# A nanobody against VapC45, mutation by mutation

VapC45 is a putative ribonuclease from Mycobacterium tuberculosis. The site considered here spans its N-terminal segment, an alanine-rich helical surface and a strand near its C-terminus.

Target sequence: MQPDRNLLADLDHIFVDRSLGAVQVPQLLRDAGFRLTTMREHYGETQAQSVSDHKWIAMTAECGWIGFHKDANIRRNAVERRTVLDTGARLFCVPRADILAEQVAARYIASLAAIARAARFPGPFIYTVHPSKIVRVL

Starting nanobody: EVQLVESGGGLVQPGGSLRLSCAASGRLSGISFIAWYRQAPGKGRELVAGIIFSGIIYYADSVKGRFTISRDNAKNTLYLQMNSLRPEDTAVYYCAAFWDDPDNENPDEFPLKIYWGQGTLVTVSS

Structure prediction before any mutation:
Amino acid sequence: MQPDRNLLADLDHIFVDRSLGAVQVPQLLRDAGFRLTTMREHYGETQAQSVSDHKWIAMTAECGWIGFHKDANIRRNAVERRTVLDTGARLFCVPRADILAEQVAARYIASLAAIARAARFPGPFIYTVHPSKIVRVL
Amino acid sequence: EVQLVESGGGLVQPGGSLRLSCAASGRLSGISFIAWYRQAPGKGRELVAGIIFSGIIYYADSVKGRFTISRDNAKNTLYLQMNSLRPEDTAVYYCAAFWDDPDNENPDEFPLKIYWGQGTLVTVSS
């Protein structure tokens, strides 16, 4: 039915920001085979609530990871956009606040091929993740 | 191009079973994700189950343990076995193939071509 391309094996490790929730989205993505670490898993439960955007974004760049997050106002989020430019981070953003966890997971799952191709490019970048495409916004 | 033809929908009582089929033809080598979606009246399409390129299978939480997705690569056919059906499973079910153009070199945008079947109606009602 389809050619054997192992897109998940080639994809860099994923950091899942708390904006995607702590439980359901990470579990759905992990069930689909994505290799990921959540905010709570990386920083611990106590510090996870206070980790700044600058800190986790910088960490992903240092580790060679990509970042998944959600931000309805990504085009106007000057602080995050500057941090990505300064650190060289590679982020994939669902640009909606009013979206169910299964719909978030579905966007990332359906876009796996596009995300894997984009992740071959060096940072800095931010792509927004839509139902049928990803679009570079930084 | 990819063509998808669904079959197997119908009327079934709660607790019953149906098996959906999706026959695929055309340029199948570009498919990176093939899946069943469903659309209930007044709602958007939602992912039900899918097979990722590497063979890893995804199920939505609402169908885990009740639905089984499978494929027959020799026949280019995707299946959805639906057991323990509930009224909430009533929807038009669509087969979808996400086609990734290997020649796309545009770093600004990565459109995925999505090929949809015409859908098959599943009604779960007593």

All structures and changes in binding described here come from computation, not from laboratory measurement. Each round mutates the template, the best design so far. Residues are numbered sequentially along each chain, not by an antibody scheme, and belong to the nanobody unless assigned to the target.

## Round 1: F53S

With F53S in CDR2, the modelled interface improves. Phenylalanine lies along target residues P3 to L7, whereas serine makes a hydrogen bond to the backbone of target R5. This largely polar stretch may suit a small hydrogen-bonding group better than an aromatic ring. F53S enters the template.

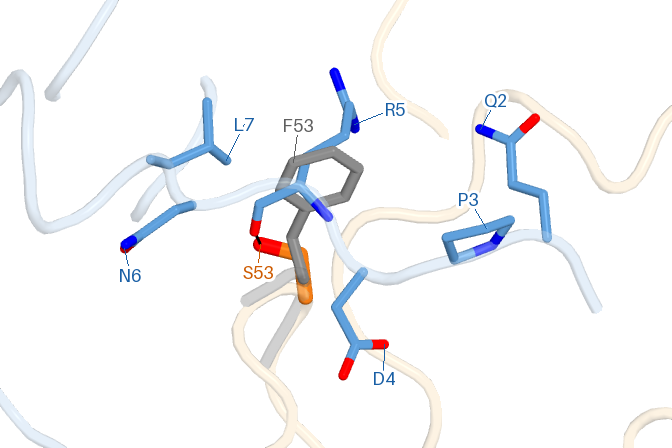
F53S beside target Q2 to L7, with the old side chain in gray, the new one in orange and target residues in blue. Dashes in these pictures mark polar contacts in a single prediction; the text follows the consensus of the predictions, so the two can differ.

## Round 2: I34M

I34M in CDR1 leaves computed binding about level. Both hydrophobic side chains rest against target M1. Contacts appear elsewhere, including a backbone hydrogen bond between D72 and target M1, but bring no net benefit. The template keeps I34.

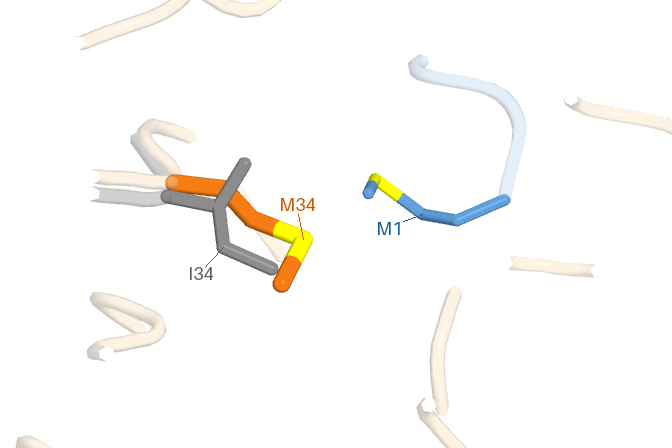
I34M beside target M1.

## Round 3: D108W

D108W in CDR3 makes little difference to the modelled interface. Tryptophan retains the backbone hydrogen bond with target R136 and also leans against that residue. Main-chain pairing probably matters most here, which would explain why such dissimilar side chains perform alike. D108 stays.

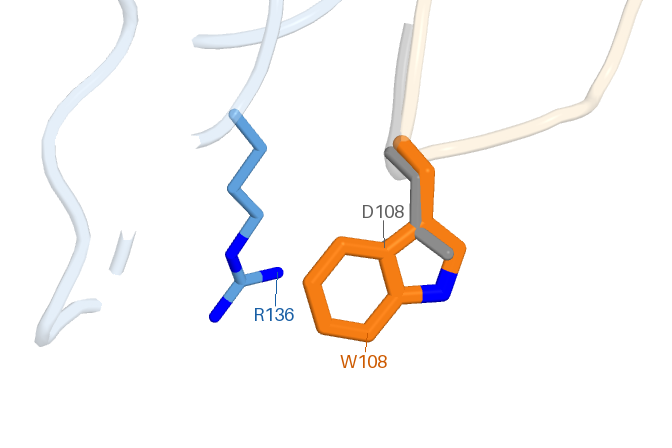
D108W beside target R136.

## Round 4: D100L

D100L in CDR3 sends computed binding up. Aspartate forms salt bridges with target R5 and R117; leucine gives these up and settles against target A113, A114 and R117. Some contacts elsewhere disappear, including the S53 hydrogen bond.

Alanine methyl groups and the aliphatic stem of arginine offer a nonpolar surface, where the cost of stripping water from a carboxylate may outweigh its salt bridges. The mutation is carried forward.

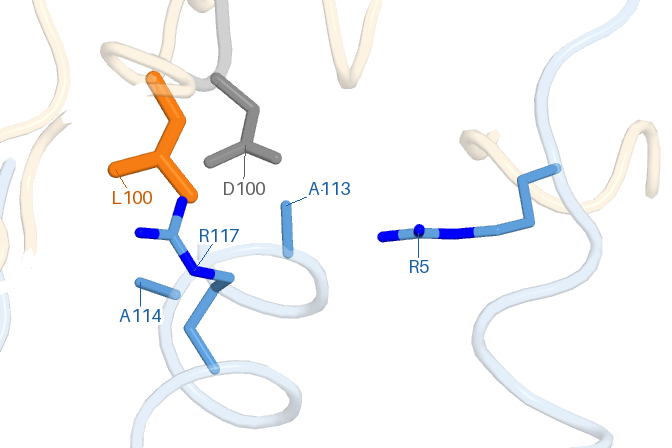
D100L with target R5, A113, A114 and R117.

## Round 5: F110I

With F110I in CDR3, the modelled interface improves greatly. Isoleucine preserves the contacts with target A114, A118, R117 and I134, along with the backbone hydrogen bond to target I134, but no longer reaches target Y127. Nearby, L112 gains a contact with target A114 as L100 loses one.

A smaller, beta-branched residue may fit more easily between helix and strand while favoring an extended backbone, although the contacts alone do not explain so large a gain. I110 joins the template.

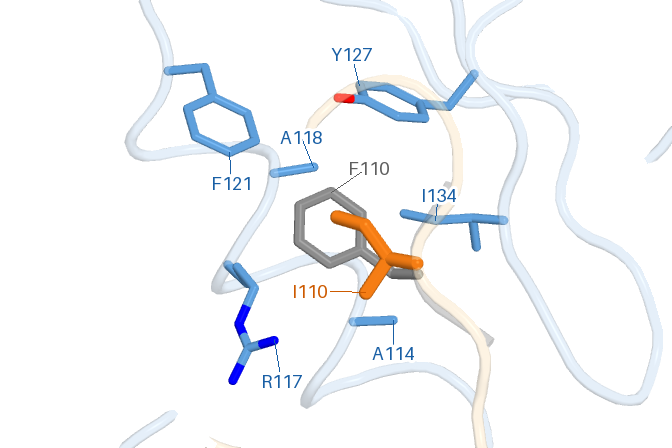
F110I with target A114, R117, A118, F121, Y127 and I134.

## Round 6: S32T

S32T in CDR1 nudges computed binding up. Serine only grazes target A113, while threonine sits against it. The added methyl group plausibly fills a small gap beside the alanine without sacrificing the hydroxyl. T32 is kept.

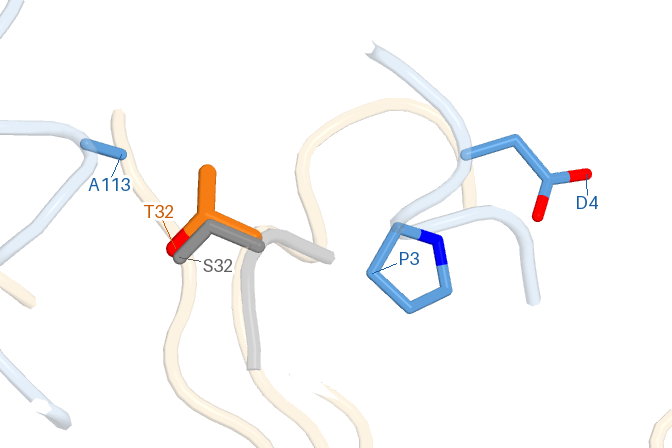
S32T with target P3, D4 and A113.

## Round 7: I56N

With I56N in CDR2, the modelled interface deteriorates sharply. Asparagine keeps isoleucine's contact with target A32 and adds target L8. Elsewhere, however, Y58 leaves target L28, N76 loses its hydrogen bond to target M1, and P107 parts from target F121. Such scattered losses suggest a shift in how the whole nanobody sits. The template is unchanged.

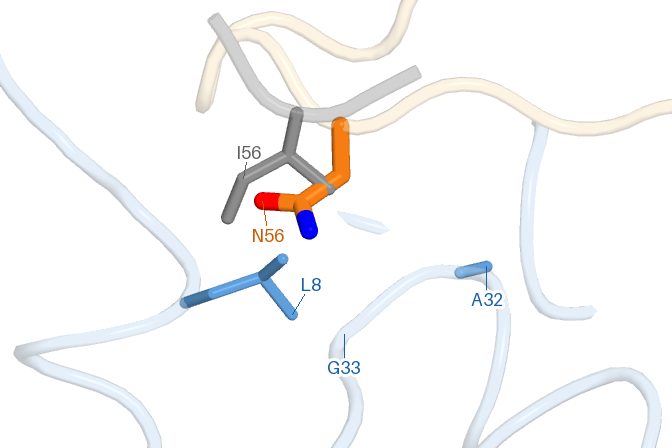
I56N with target L8, A32 and G33.

## Round 8: S54G/I56N

For the CDR2 pair S54G/I56N, computed binding goes up slightly. Where serine only brushes target P3 to N6, glycine forms a main-chain hydrogen bond with the backbone of target R5. N56 again touches target L8 and A32, while E109 loses contact with target V135.

Comparison with round 7 shows that glycine makes N56 acceptable, perhaps by letting the loop bend differently. S54G is not tested alone, so whether N56 contributes anything is unknown. Both mutations enter the template.

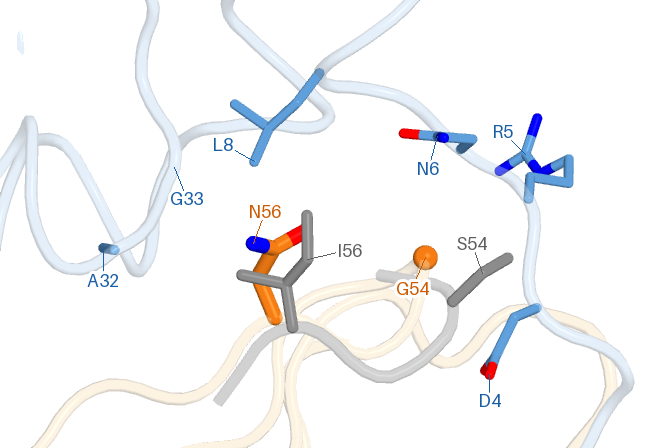
S54G/I56N with target D4, R5, N6, L8, A32 and G33.

## Round 9: D101Q

After D101Q in CDR3, computed binding holds roughly steady. The backbone of D101 hydrogen-bonds to target R117, but glutamine finds no lasting partner, and L100 and N104 also lose hold of that arginine. New CDR1 contacts with target M1, D4 and L7 may compensate. The template retains D101.

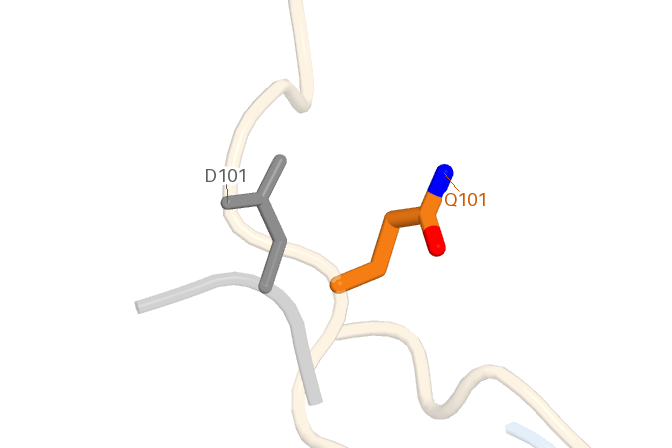
Close-up of D101Q, with no target residue near enough to be drawn.

## Round 10: F98D

F98D in CDR3 drives computed binding far down. Phenylalanine covers target A110, whereas the aspartate variant cannot be placed reliably on the target. A likely reason is that a charge facing an alanine loses hydration without gaining a partner. F98 stays.

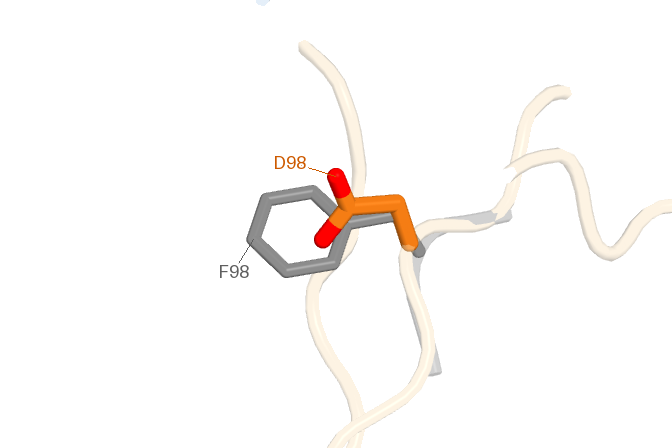
Close-up of F98D, with the previous binder overlaid on the new pose.

## Round 11: L112F

With L112F in CDR3, the modelled interface is neither clearly better nor worse. Leucine touches target S111 and A114 and pairs with the backbone of target S132. Phenylalanine keeps these interactions and spreads onto target A110 and P131 to K133, but I114 loses its contact with target S132. The ring may partly take over surface that a neighbor already covers. It is not adopted.

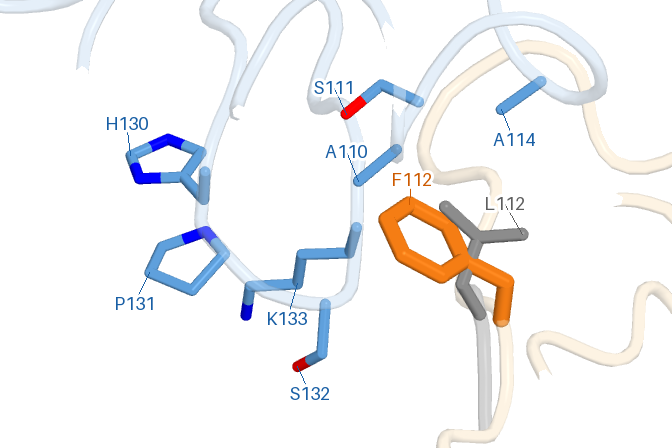
L112F with target A110, S111, A114 and H130 to K133.

## Round 12: I34M

I34M, now made on the updated template, again leaves computed binding essentially unchanged. Methionine meets target M1 just as isoleucine does, and new contacts from S29, I31 and S53 to target Q2 or P3 bring no evident advantage. I34 remains.

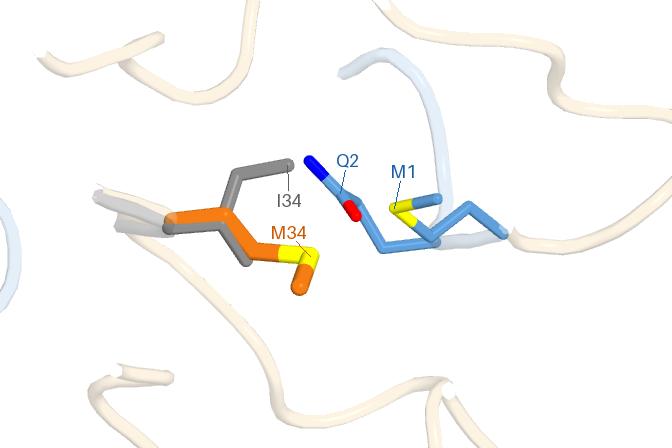
I34M beside target M1 and Q2.

## Round 13: G54W

G54W in CDR2 makes the modelled interface deteriorate severely. Glycine pairs with the backbone of target R5, while tryptophan yields no dependable binding arrangement. The indole may be too bulky for this close approach, or the loop may need glycine's flexibility while N56 is present. The mutation is dropped.

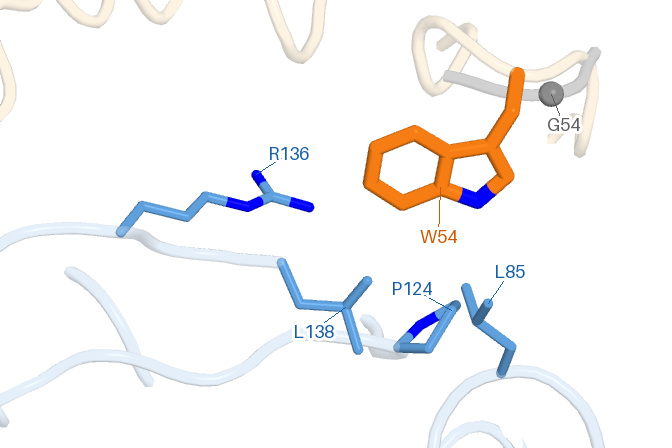
G54W with target L85, P124, R136 and L138, the previous binder overlaid on the new pose.

## Round 14: E105W

With E105W in CDR3, computed binding goes down steeply. Glutamate only skims target F121, yet the tryptophan variant has no well-defined position on the target. That marginal contact does not explain the loss; an effect on the shape of CDR3 is one possibility. E105 is retained.

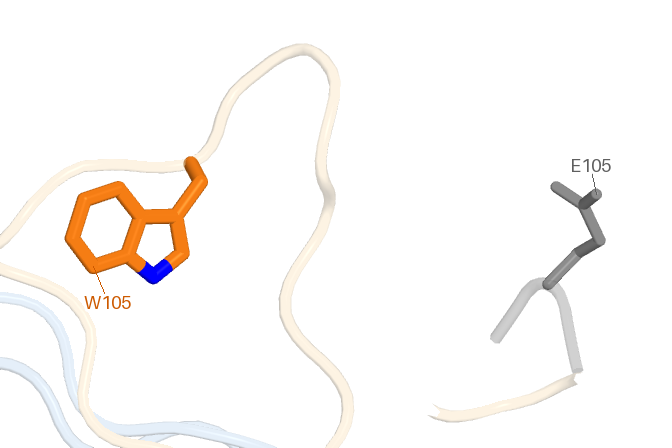
Close-up of E105W, with the previous binder overlaid on the new pose.

## Round 15: I57H

I57H in CDR2 has little net effect on the modelled interface. Isoleucine lies at the fringe of target D31 and A32, and histidine makes no persistent contact. N56 gains hydrogen bonds to the backbone of those target residues, perhaps offsetting the loss of its own contact with target L8, the G54 hydrogen bond and the Y58 contact with target L28. The template keeps I57.

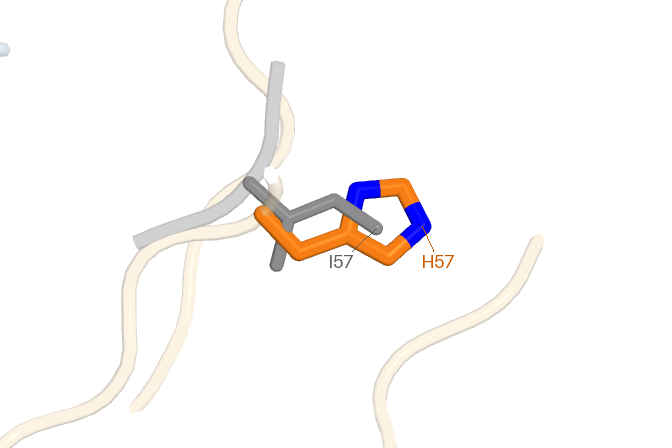
Close-up of I57H, with no target residue near enough to be drawn.

## Round 16: G54D

G54D brings computed binding down by a wide margin. In place of glycine's backbone pairing with target R5, there is no trustworthy model of the complex. Since aspartate and tryptophan both fare badly, limited room or restricted backbone geometry is a likelier cause than charge alone. G54 stays.

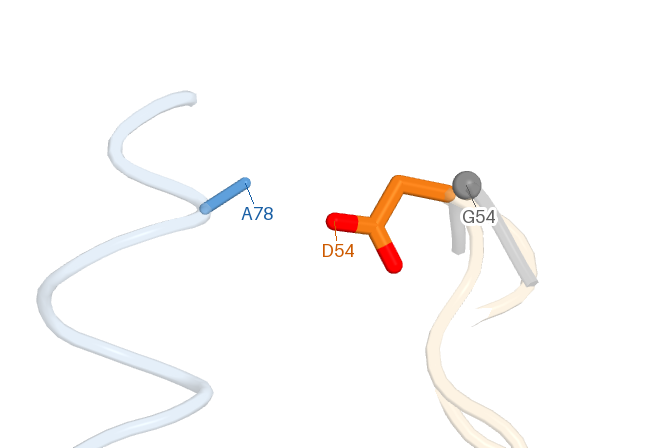
G54D with target A78, the previous binder overlaid on the new pose.

## Round 17: I114W

With I114W in CDR3, the modelled interface deteriorates. Isoleucine rests on target S132; tryptophan also reaches target P131 and hydrogen-bonds to its backbone. Across the site, CDR2 gains contacts with target Q2 and P3 but loses the bond between G54 and target R5. The large ring may gain local contact at the expense of the overall fit, and it is not carried forward.

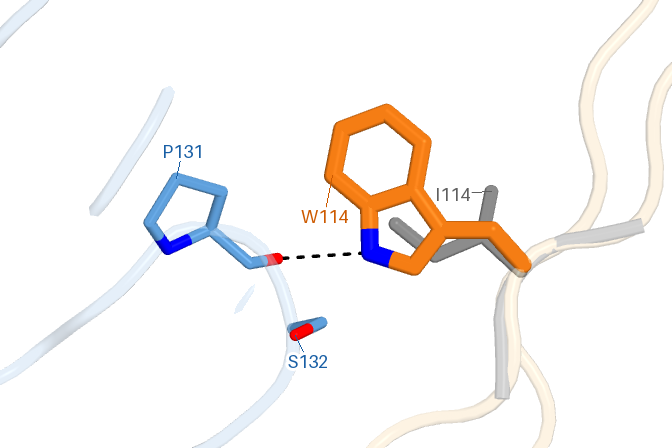
I114W beside target P131 and S132.

## Round 18: L112I

L112I in CDR3 leaves computed binding about where it is. Isoleucine maintains leucine's contacts with target S111 and A114 and the backbone bond with target S132, and adds packing against target S132 and K133. As in round 11, broader contact brings no gain, so L112 stays.

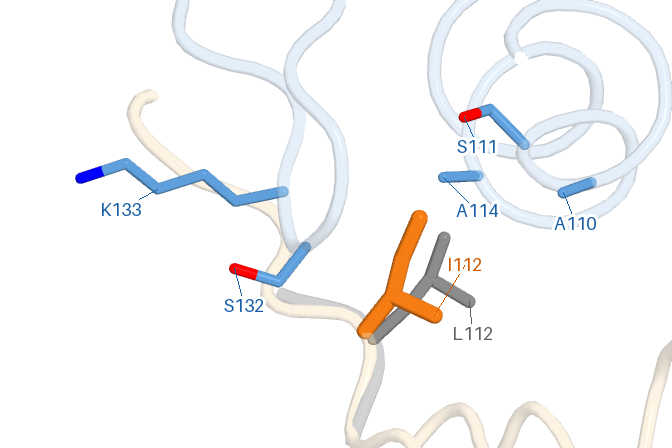
L112I with target A110, S111, A114, S132 and K133.

## The design with S32T/F53S/S54G/I56N/D100L/F110I

The best design overall is the template from round 8. Its computed binding is far above that of the starting nanobody, and its interface is predicted with confidence.

Final sequence: EVQLVESGGGLVQPGGSLRLSCAASGRLSGITFIAWYRQAPGKGRELVAGIISGGNIYYADSVKGRFTISRDNAKNTLYLQMNSLRPEDTAVYYCAAFWLDPDNENPDEIPLKIYWGQGTLVTVSS

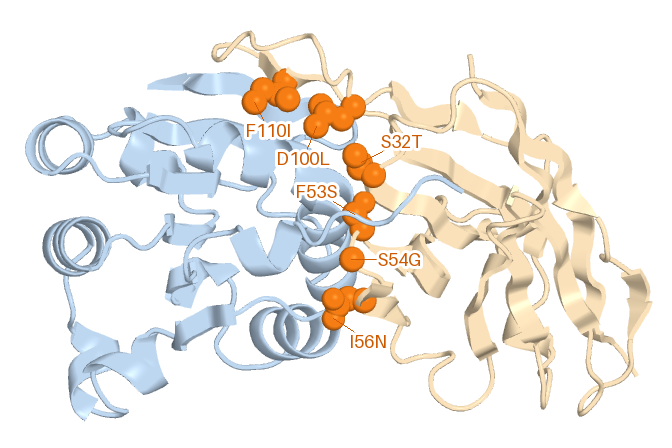
The whole final complex, with the target in pale blue, the nanobody in pale orange and side chains that differ from the start as orange spheres.

## What VapC45 wants from a binder

The predictions favor nonpolar side chains over the target's helical surface from I109 to A118. Isoleucine is strongly preferred to phenylalanine at nanobody position 110, leucine is preferred to aspartate at 100, and threonine has a slight edge over serine at 32. F33 and F98 cover target A110.

Along target S132 to R136, the modelled interface relies on backbone hydrogen bonds from nanobody positions 108, 110 and 112. Aspartate and tryptophan serve about equally at 108, as do leucine, isoleucine and phenylalanine at 112. Salt bridges join E109 to target K133 and K64 to target D31, though neither is tested by mutation.

Beside the target's N-terminal segment, the predictions favor small CDR2 residues: serine at 53 and glycine at 54, with asparagine at 56 acceptable only alongside that glycine among the combinations tried. Either isoleucine or methionine suits position 34.

The predictions argue against aspartate at nanobody positions 54 and 98, and against tryptophan at 54, 105 and 114. On this surface, they tend to reward a side chain that fits its neighbors over one that simply touches more of the target.